Biochemist: One loop threonine, surrounded by residues from both antibody chains, stands out in this site on the antibiotic biosynthesis monooxygenase of Stackebrandtia albiflava.

The target is: MSVVTITRFHSDAASEELVARHTALVEATRAVNPGLASTWLGRASDDAWVGVWRWEDAAALDAARRNPPAEAPAVFGLATTTPTVEEVTITDLR

The starting Fv is: VH: EVQLVESGGGLVQPGGSLRLSCAASGFTLSDYEMNWVRQAPGKGLEWVGFIQIKSNDETTEYSTSVKGRFTISRDNSKNTLYLQMNSLRAEDTAVYYCARFEKGGTLSFWGQGTLVTVSS VL: DIQMTQSPSSLSASVGDRVTITCRASSSVYYLHWYQQKPGKAPKLLIYDASNLQSGVPSRFSGSGSGTDYTLTISSLQPEDFATYYCQQLYNAKFTFGQGTKLEIK

How do they meet?

Structural biologist: That threonine is Thr82. Target residues go unprefixed, H: and L: mark the heavy and light chains, and numbering is sequential along each. H:Glu33 and H:Gln52 hydrogen-bond to Thr82, while H:Phe50, H:Phe101 and L:Leu90 pack around it. The light chain also covers a largely helical stretch from Arg65 to Phe76. Every structure and binding effect here is computed, not measured.

Biochemist: The first round takes H:asparagine 56 to lysine and L:phenylalanine 95 to tyrosine. The asparagine rests on His10, and the phenylalanine grazes Thr82. Is this variant worse at binding than the start?

Structural biologist: Yes, it is predicted to be worse, so the start remains the incumbent. No reliable bound arrangement emerges, so contacts cannot tell us which substitution is responsible.

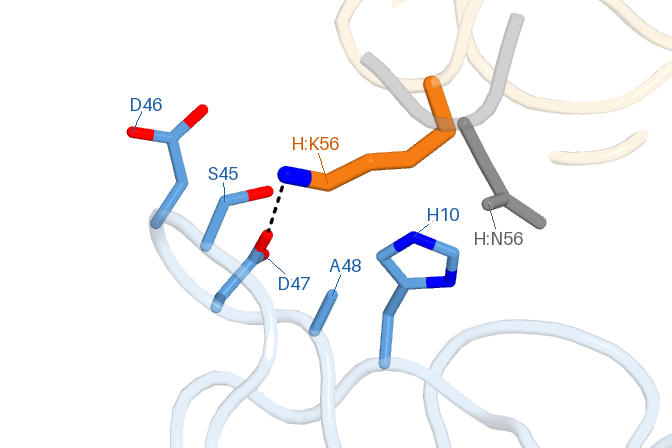
H:asparagine 56 to lysine, with the old side chain gray, the new one orange, and target residues including His10, Asp46 and Asp47 blue. Here and below, any dashes link polar atoms that lie close in one sampled model; the text goes by what most predictions agree on, which may be fewer bonds.

Biochemist: L:Tyr91 lies against Arg65 and hydrogen-bonds to it. Could L:tyrosine 91 to phenylalanine cost some grip?

Structural biologist: No, the modelled grip stays about as before, and tyrosine remains. Phenylalanine still lies against Arg65, suggesting that the hydroxyl adds little.

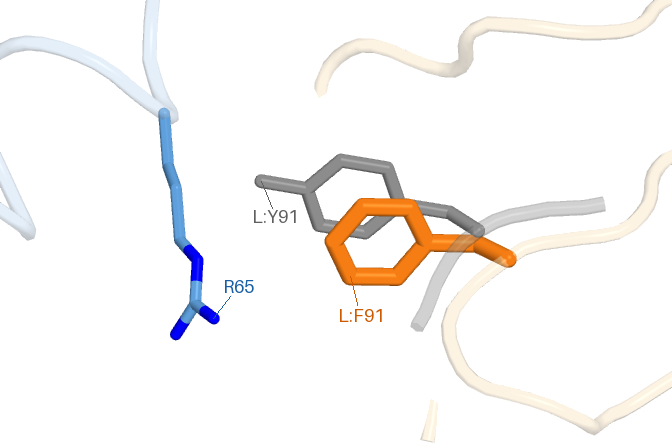
L:tyrosine 91 to phenylalanine, with Arg65.

Biochemist: L:Ala93 touches Thr84 and shares a backbone hydrogen bond with Pro83. Is L:alanine 93 to methionine something I'd regret ordering?

Structural biologist: No, it improves predicted binding and is carried forward. Methionine reaches Thr84 and Val85, and this extra packing probably outweighs losing the Pro83 bond. Elsewhere, L:Ser28 loses its bond to Arg66, and L:Tyr91 switches its bond to the Arg65 backbone.

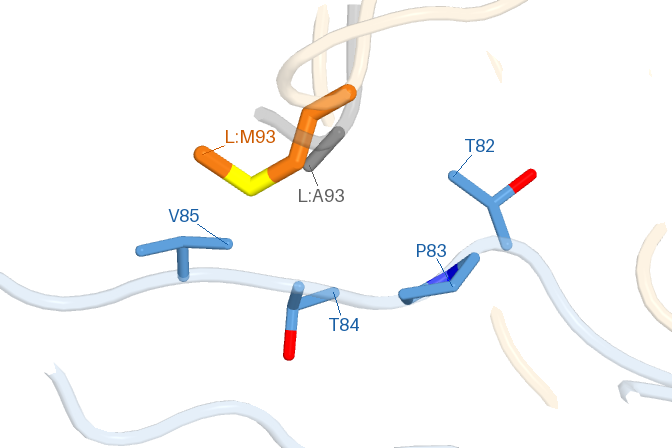
L:alanine 93 to methionine, with Pro83, Thr84 and Val85.

Biochemist: I'm tempted to drop H:asparagine 56 to leucine, at the His10 contact. Would I miss a better binder?

Structural biologist: No, it is expected to bind about the same, so asparagine stays. Leucine touches Thr81 as well as His10, but extra nonpolar contact here apparently buys little.

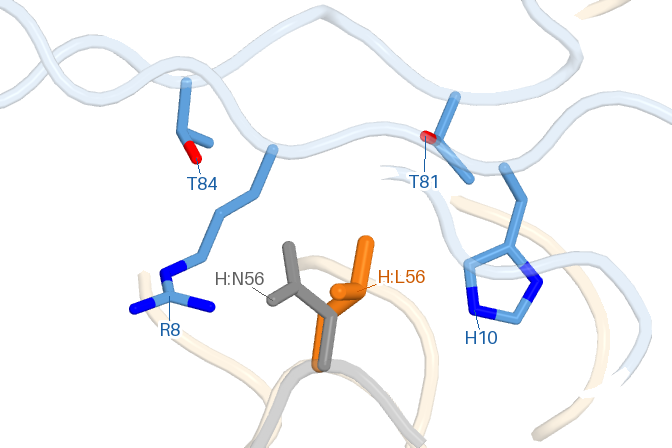
H:asparagine 56 to leucine, with His10 and Thr81.

Biochemist: L:Tyr31 leans on Phe76 and hydrogen-bonds to its backbone. How does L:tyrosine 31 to asparagine compare with the incumbent in affinity?

Structural biologist: It outperforms the incumbent in the prediction and replaces it. Asparagine contacts Pro73 and bonds to that backbone instead. A short polar group may fit this helix better, even though H:Ser55 loses a bond to His10, L:Tyr91 its bond to Arg65, and H:Lys103 its contact with Thr80.

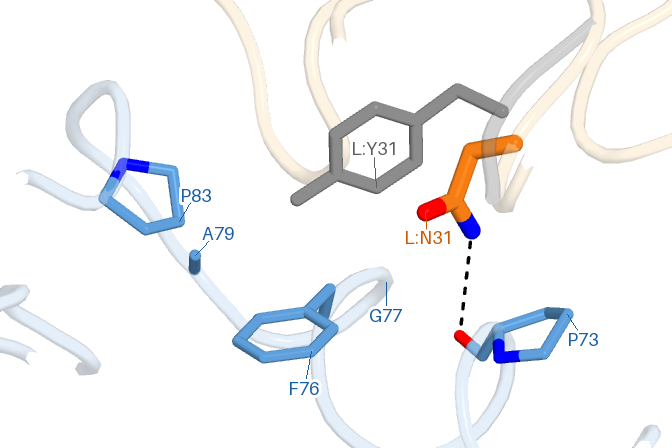
L:tyrosine 31 to asparagine, with Pro73 and Phe76.

Biochemist: Next come H:lysine 103 to isoleucine and L:methionine 93 to alanine. Lysine currently touches Gly77 and Leu78, and methionine Thr82 and Thr84. Is this variant worse at binding?

Structural biologist: Yes, it is predicted to be far worse and is discarded. Isoleucine keeps lysine's contacts, while alanine trades methionine's packing for the Pro83 bond. Undoing the earlier gain probably hurts, but removing a positive charge near Asp12 may contribute too.

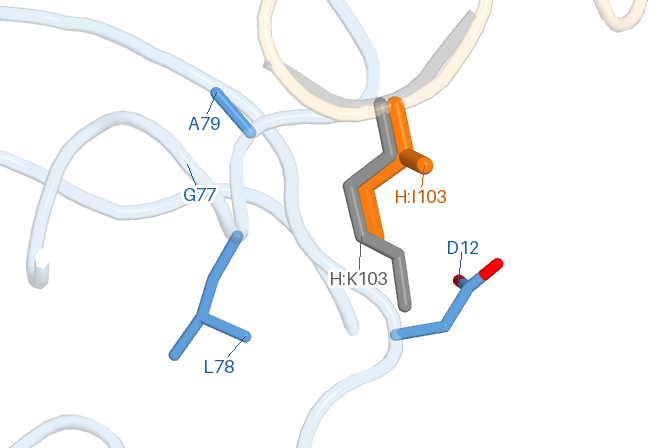
H:lysine 103 to isoleucine, with Asp12, Gly77 and Leu78.

Biochemist: Could H:asparagine 56 to glutamine, at His10, together with H:lysine 103 to arginine, at Gly77 and Leu78, loosen the grip?

Structural biologist: No, the computed grip tightens, and both are kept. Glutamine holds His10 and adds a hydrogen bond to Thr81. Arginine touches Leu78 and forms a salt bridge with Asp12, as lysine does in the starting design, and H:Ser55 regains its His10 bond. Longer reach may help both polar groups, though I cannot divide the credit.

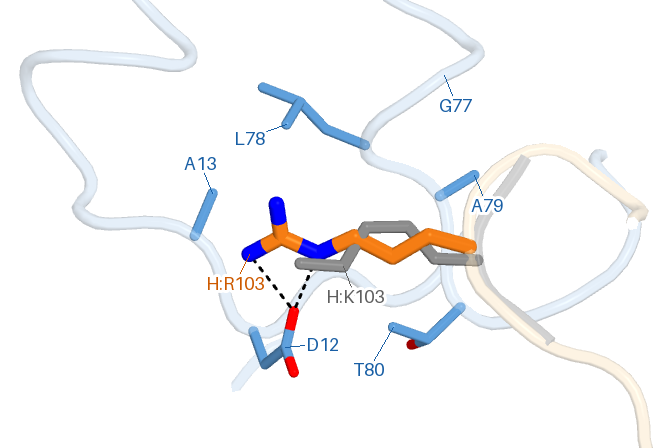
H:lysine 103 to arginine, with Asp12 and Leu78.

Biochemist: H:Ser55 has that bond back, and L:Tyr30 covers Pro68, Ala72 and Phe76. Would I regret ordering H:serine 55 to aspartate with L:tyrosine 30 to leucine?

Structural biologist: No, predicted binding improves, making this the incumbent. Aspartate only brushes His10, leucine adds Pro73 to tyrosine's contacts, and H:Arg103 picks up Ala13. Leucine plausibly suits that nonpolar patch, but neither substitution appears alone.

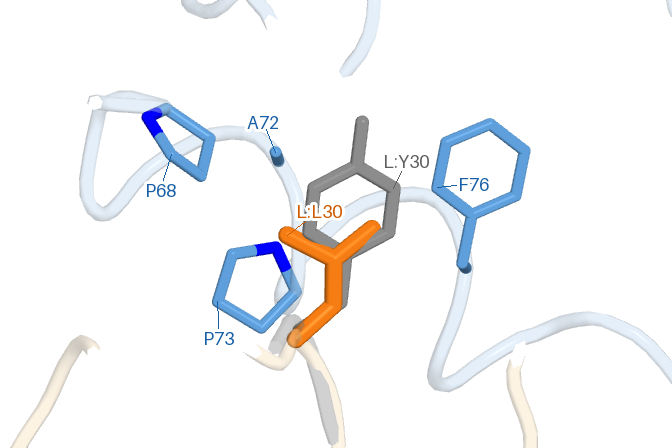
L:tyrosine 30 to leucine, with Pro68, Ala72, Pro73 and Phe76.

Biochemist: H:Phe101 spans Thr80, Thr81 and Thr82, and L:Asn31 bonds to Pro73. If I drop the pair H:phenylalanine 101 to leucine and L:asparagine 31 to proline, do I miss a better binder?

Structural biologist: No, drop it; modelled binding declines sharply. Leucine keeps only Thr81. Proline touches Pro73 and Phe76 but cannot donate a hydrogen bond, and L:Leu30 loses most of its patch, partly to L:Val29. Either the missing ring or the rearranged light-chain contacts could be responsible.

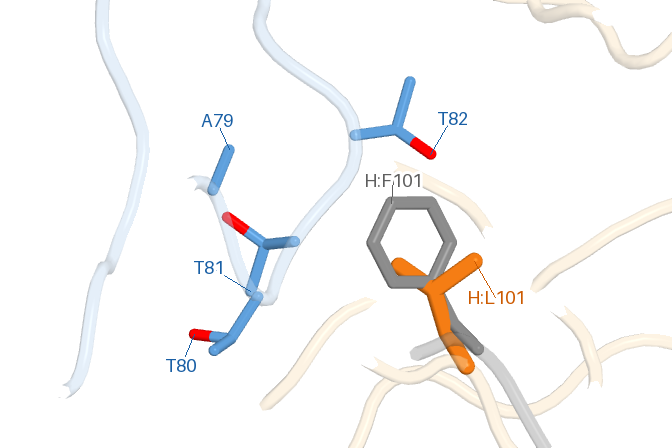
H:phenylalanine 101 to leucine, with Thr80, Thr81 and Thr82.

Biochemist: H:aspartate 57 to glycine and H:threonine 106 to alanine replace residues with no stable target contact. How does that pair compare with the incumbent?

Structural biologist: It matches it closely in predicted affinity and is not adopted. Neither new residue engages the target, and a backbone bond between H:Gly104 and Gly77 disappears without evident cost.

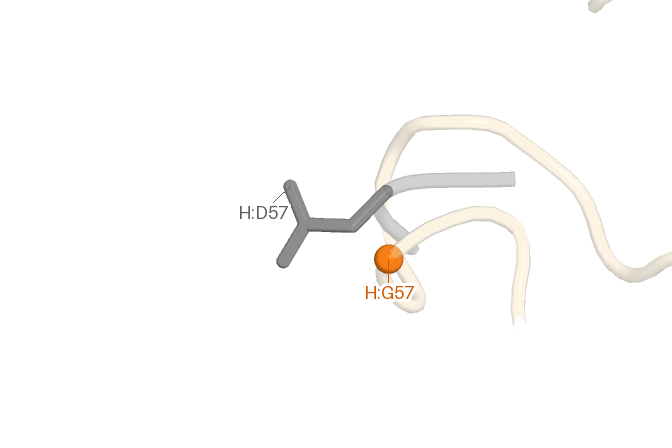
H:aspartate 57 to glycine, with no target residue near enough to draw.

Biochemist: Now take H:phenylalanine 101 to isoleucine, on the threonine stretch, with L:leucine 90 to glycine, against Thr82. Is that variant worse at binding?

Structural biologist: Yes, it is computed to be worse, so the incumbent stands. Isoleucine merely skims Thr80, and glycine Thr82. H:Gln52 and H:Gln56 lose their hydrogen bonds to the loop. Smaller side chains probably leave it poorly supported, despite new packing by H:Glu33 and L:Tyr91.

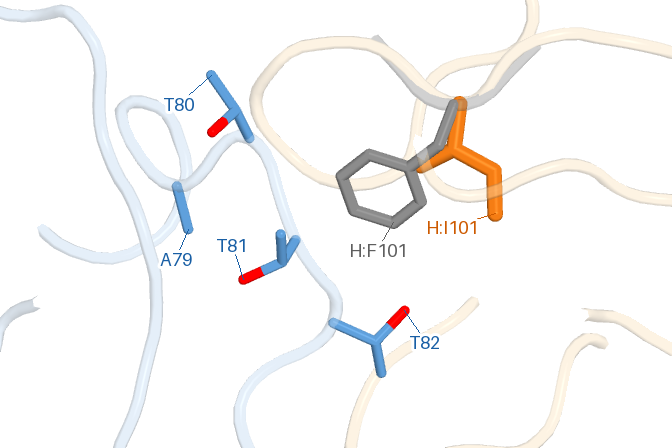
H:phenylalanine 101 to isoleucine, with Thr80, Thr81 and Thr82.

Biochemist: L:Tyr91 now hardly reaches Arg65, and H:Thr106 still has no steady partner. Could H:threonine 106 to alanine plus L:tyrosine 91 to lysine cost some grip?

Structural biologist: No, the predicted grip is about the same, and neither is kept. Lysine is equally marginal at Arg65. The H:Gly104 bond to Gly77 and the L:Leu30 contact with Ala72 vanish, apparently at little cost.

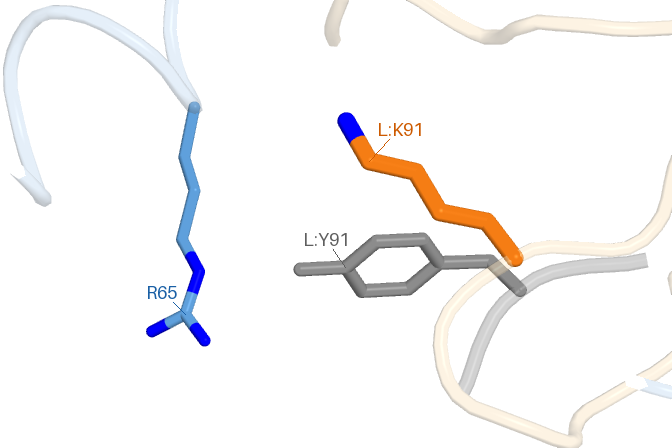
L:tyrosine 91 to lysine, with Arg65.

Biochemist: L:Asn92 makes no lasting contact. Is L:asparagine 92 to aspartate an order I'd regret?

Structural biologist: Not really; computed binding is essentially unchanged, and asparagine stays. Aspartate finds no partner either, which probably explains why its charge matters so little.

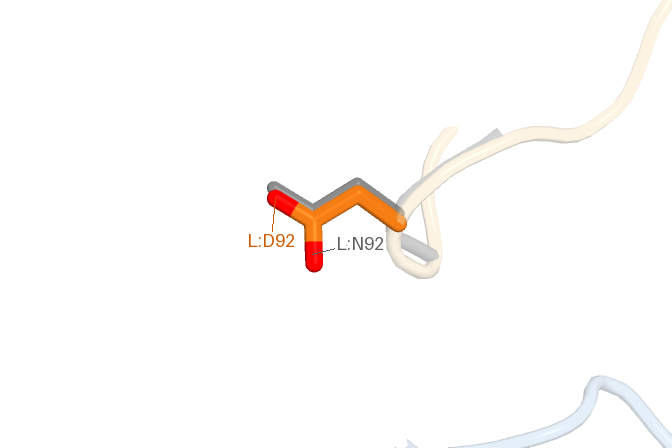
L:asparagine 92 to aspartate, with no target residue near enough to draw.

Biochemist: L:Val29 also lacks a steady contact in the incumbent. Would skipping L:valine 29 to isoleucine mean missing a better binder?

Structural biologist: No, it is modelled to bind about the same, so valine remains. The slightly larger side chain still does not engage the target.

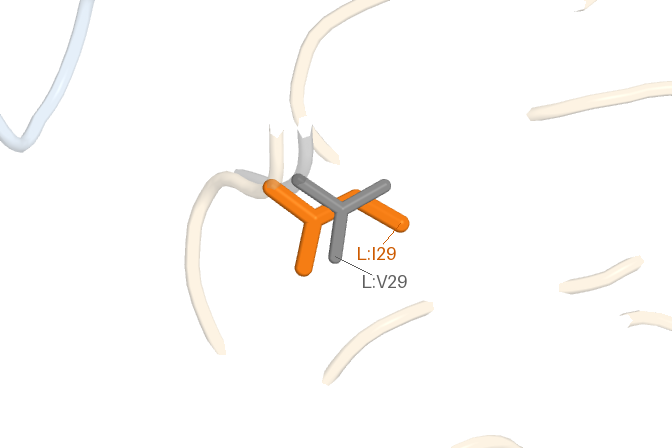
L:valine 29 to isoleucine, with no target residue near enough to draw.

Biochemist: How does L:tyrosine 91 to lysine alone, at that glancing Arg65 contact, compare with the incumbent?

Structural biologist: It matches it closely in expected affinity, and tyrosine stays. Lysine again only grazes Arg65, perhaps too loosely for the like charges to matter.

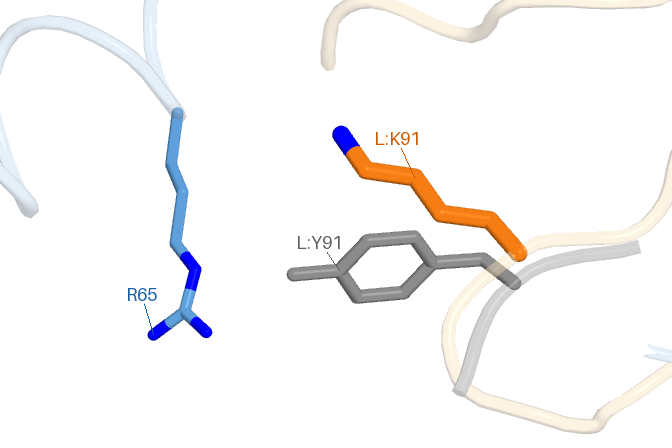
L:tyrosine 91 to lysine, with Arg65.

Biochemist: Which design comes out best overall?

Structural biologist: The incumbent from round eight, predicted to bind far better than the start. It carries H:Asp55, H:Gln56, H:Arg103, L:Leu30, L:Asn31 and L:Met93.

Its sequence is: VH: EVQLVESGGGLVQPGGSLRLSCAASGFTLSDYEMNWVRQAPGKGLEWVGFIQIKDQDETTEYSTSVKGRFTISRDNSKNTLYLQMNSLRAEDTAVYYCARFERGGTLSFWGQGTLVTVSS VL: DIQMTQSPSSLSASVGDRVTITCRASSSVLNLHWYQQKPGKAPKLLIYDASNLQSGVPSRFSGSGSGTDYTLTISSLQPEDFATYYCQQLYNMKFTFGQGTKLEIK

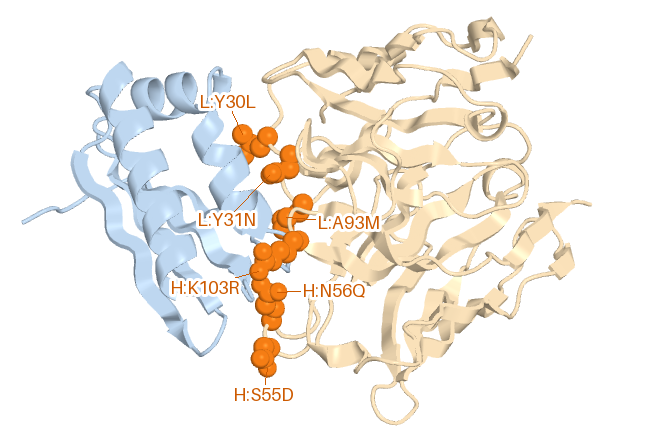
The final complex, with the target pale blue, the binder pale orange, and side chains that differ from the start as orange spheres.

Biochemist: So what does this target want from a binder?

Structural biologist: The predictions favor enclosing Thr80 through Thr82 with bulky side chains at H:Phe50, H:Ile53, H:Phe101 and L:Leu90, and hydrogen bonds from H:Glu33 and H:Gln52, although of these only H:Phe101 and L:Leu90 are ever varied. Single substitutions support a long nonpolar residue at L:93, against Thr84, and a short hydrogen-bond donor at L:31, for the Pro73 backbone. Paired substitutions point to glutamine at H:56 for Thr81, arginine at H:103 for Asp12, and leucine at L:30 for the nonpolar patch around Phe76.

They disfavor shrinking H:Phe101 alongside proline at L:31 or glycine at L:90, combining isoleucine at H:103 with alanine at L:93, and pairing lysine at H:56 with tyrosine at L:95. The substitutions tried at the peripheral positions H:57, H:106, L:29, L:91 and L:92 offer no predicted gain.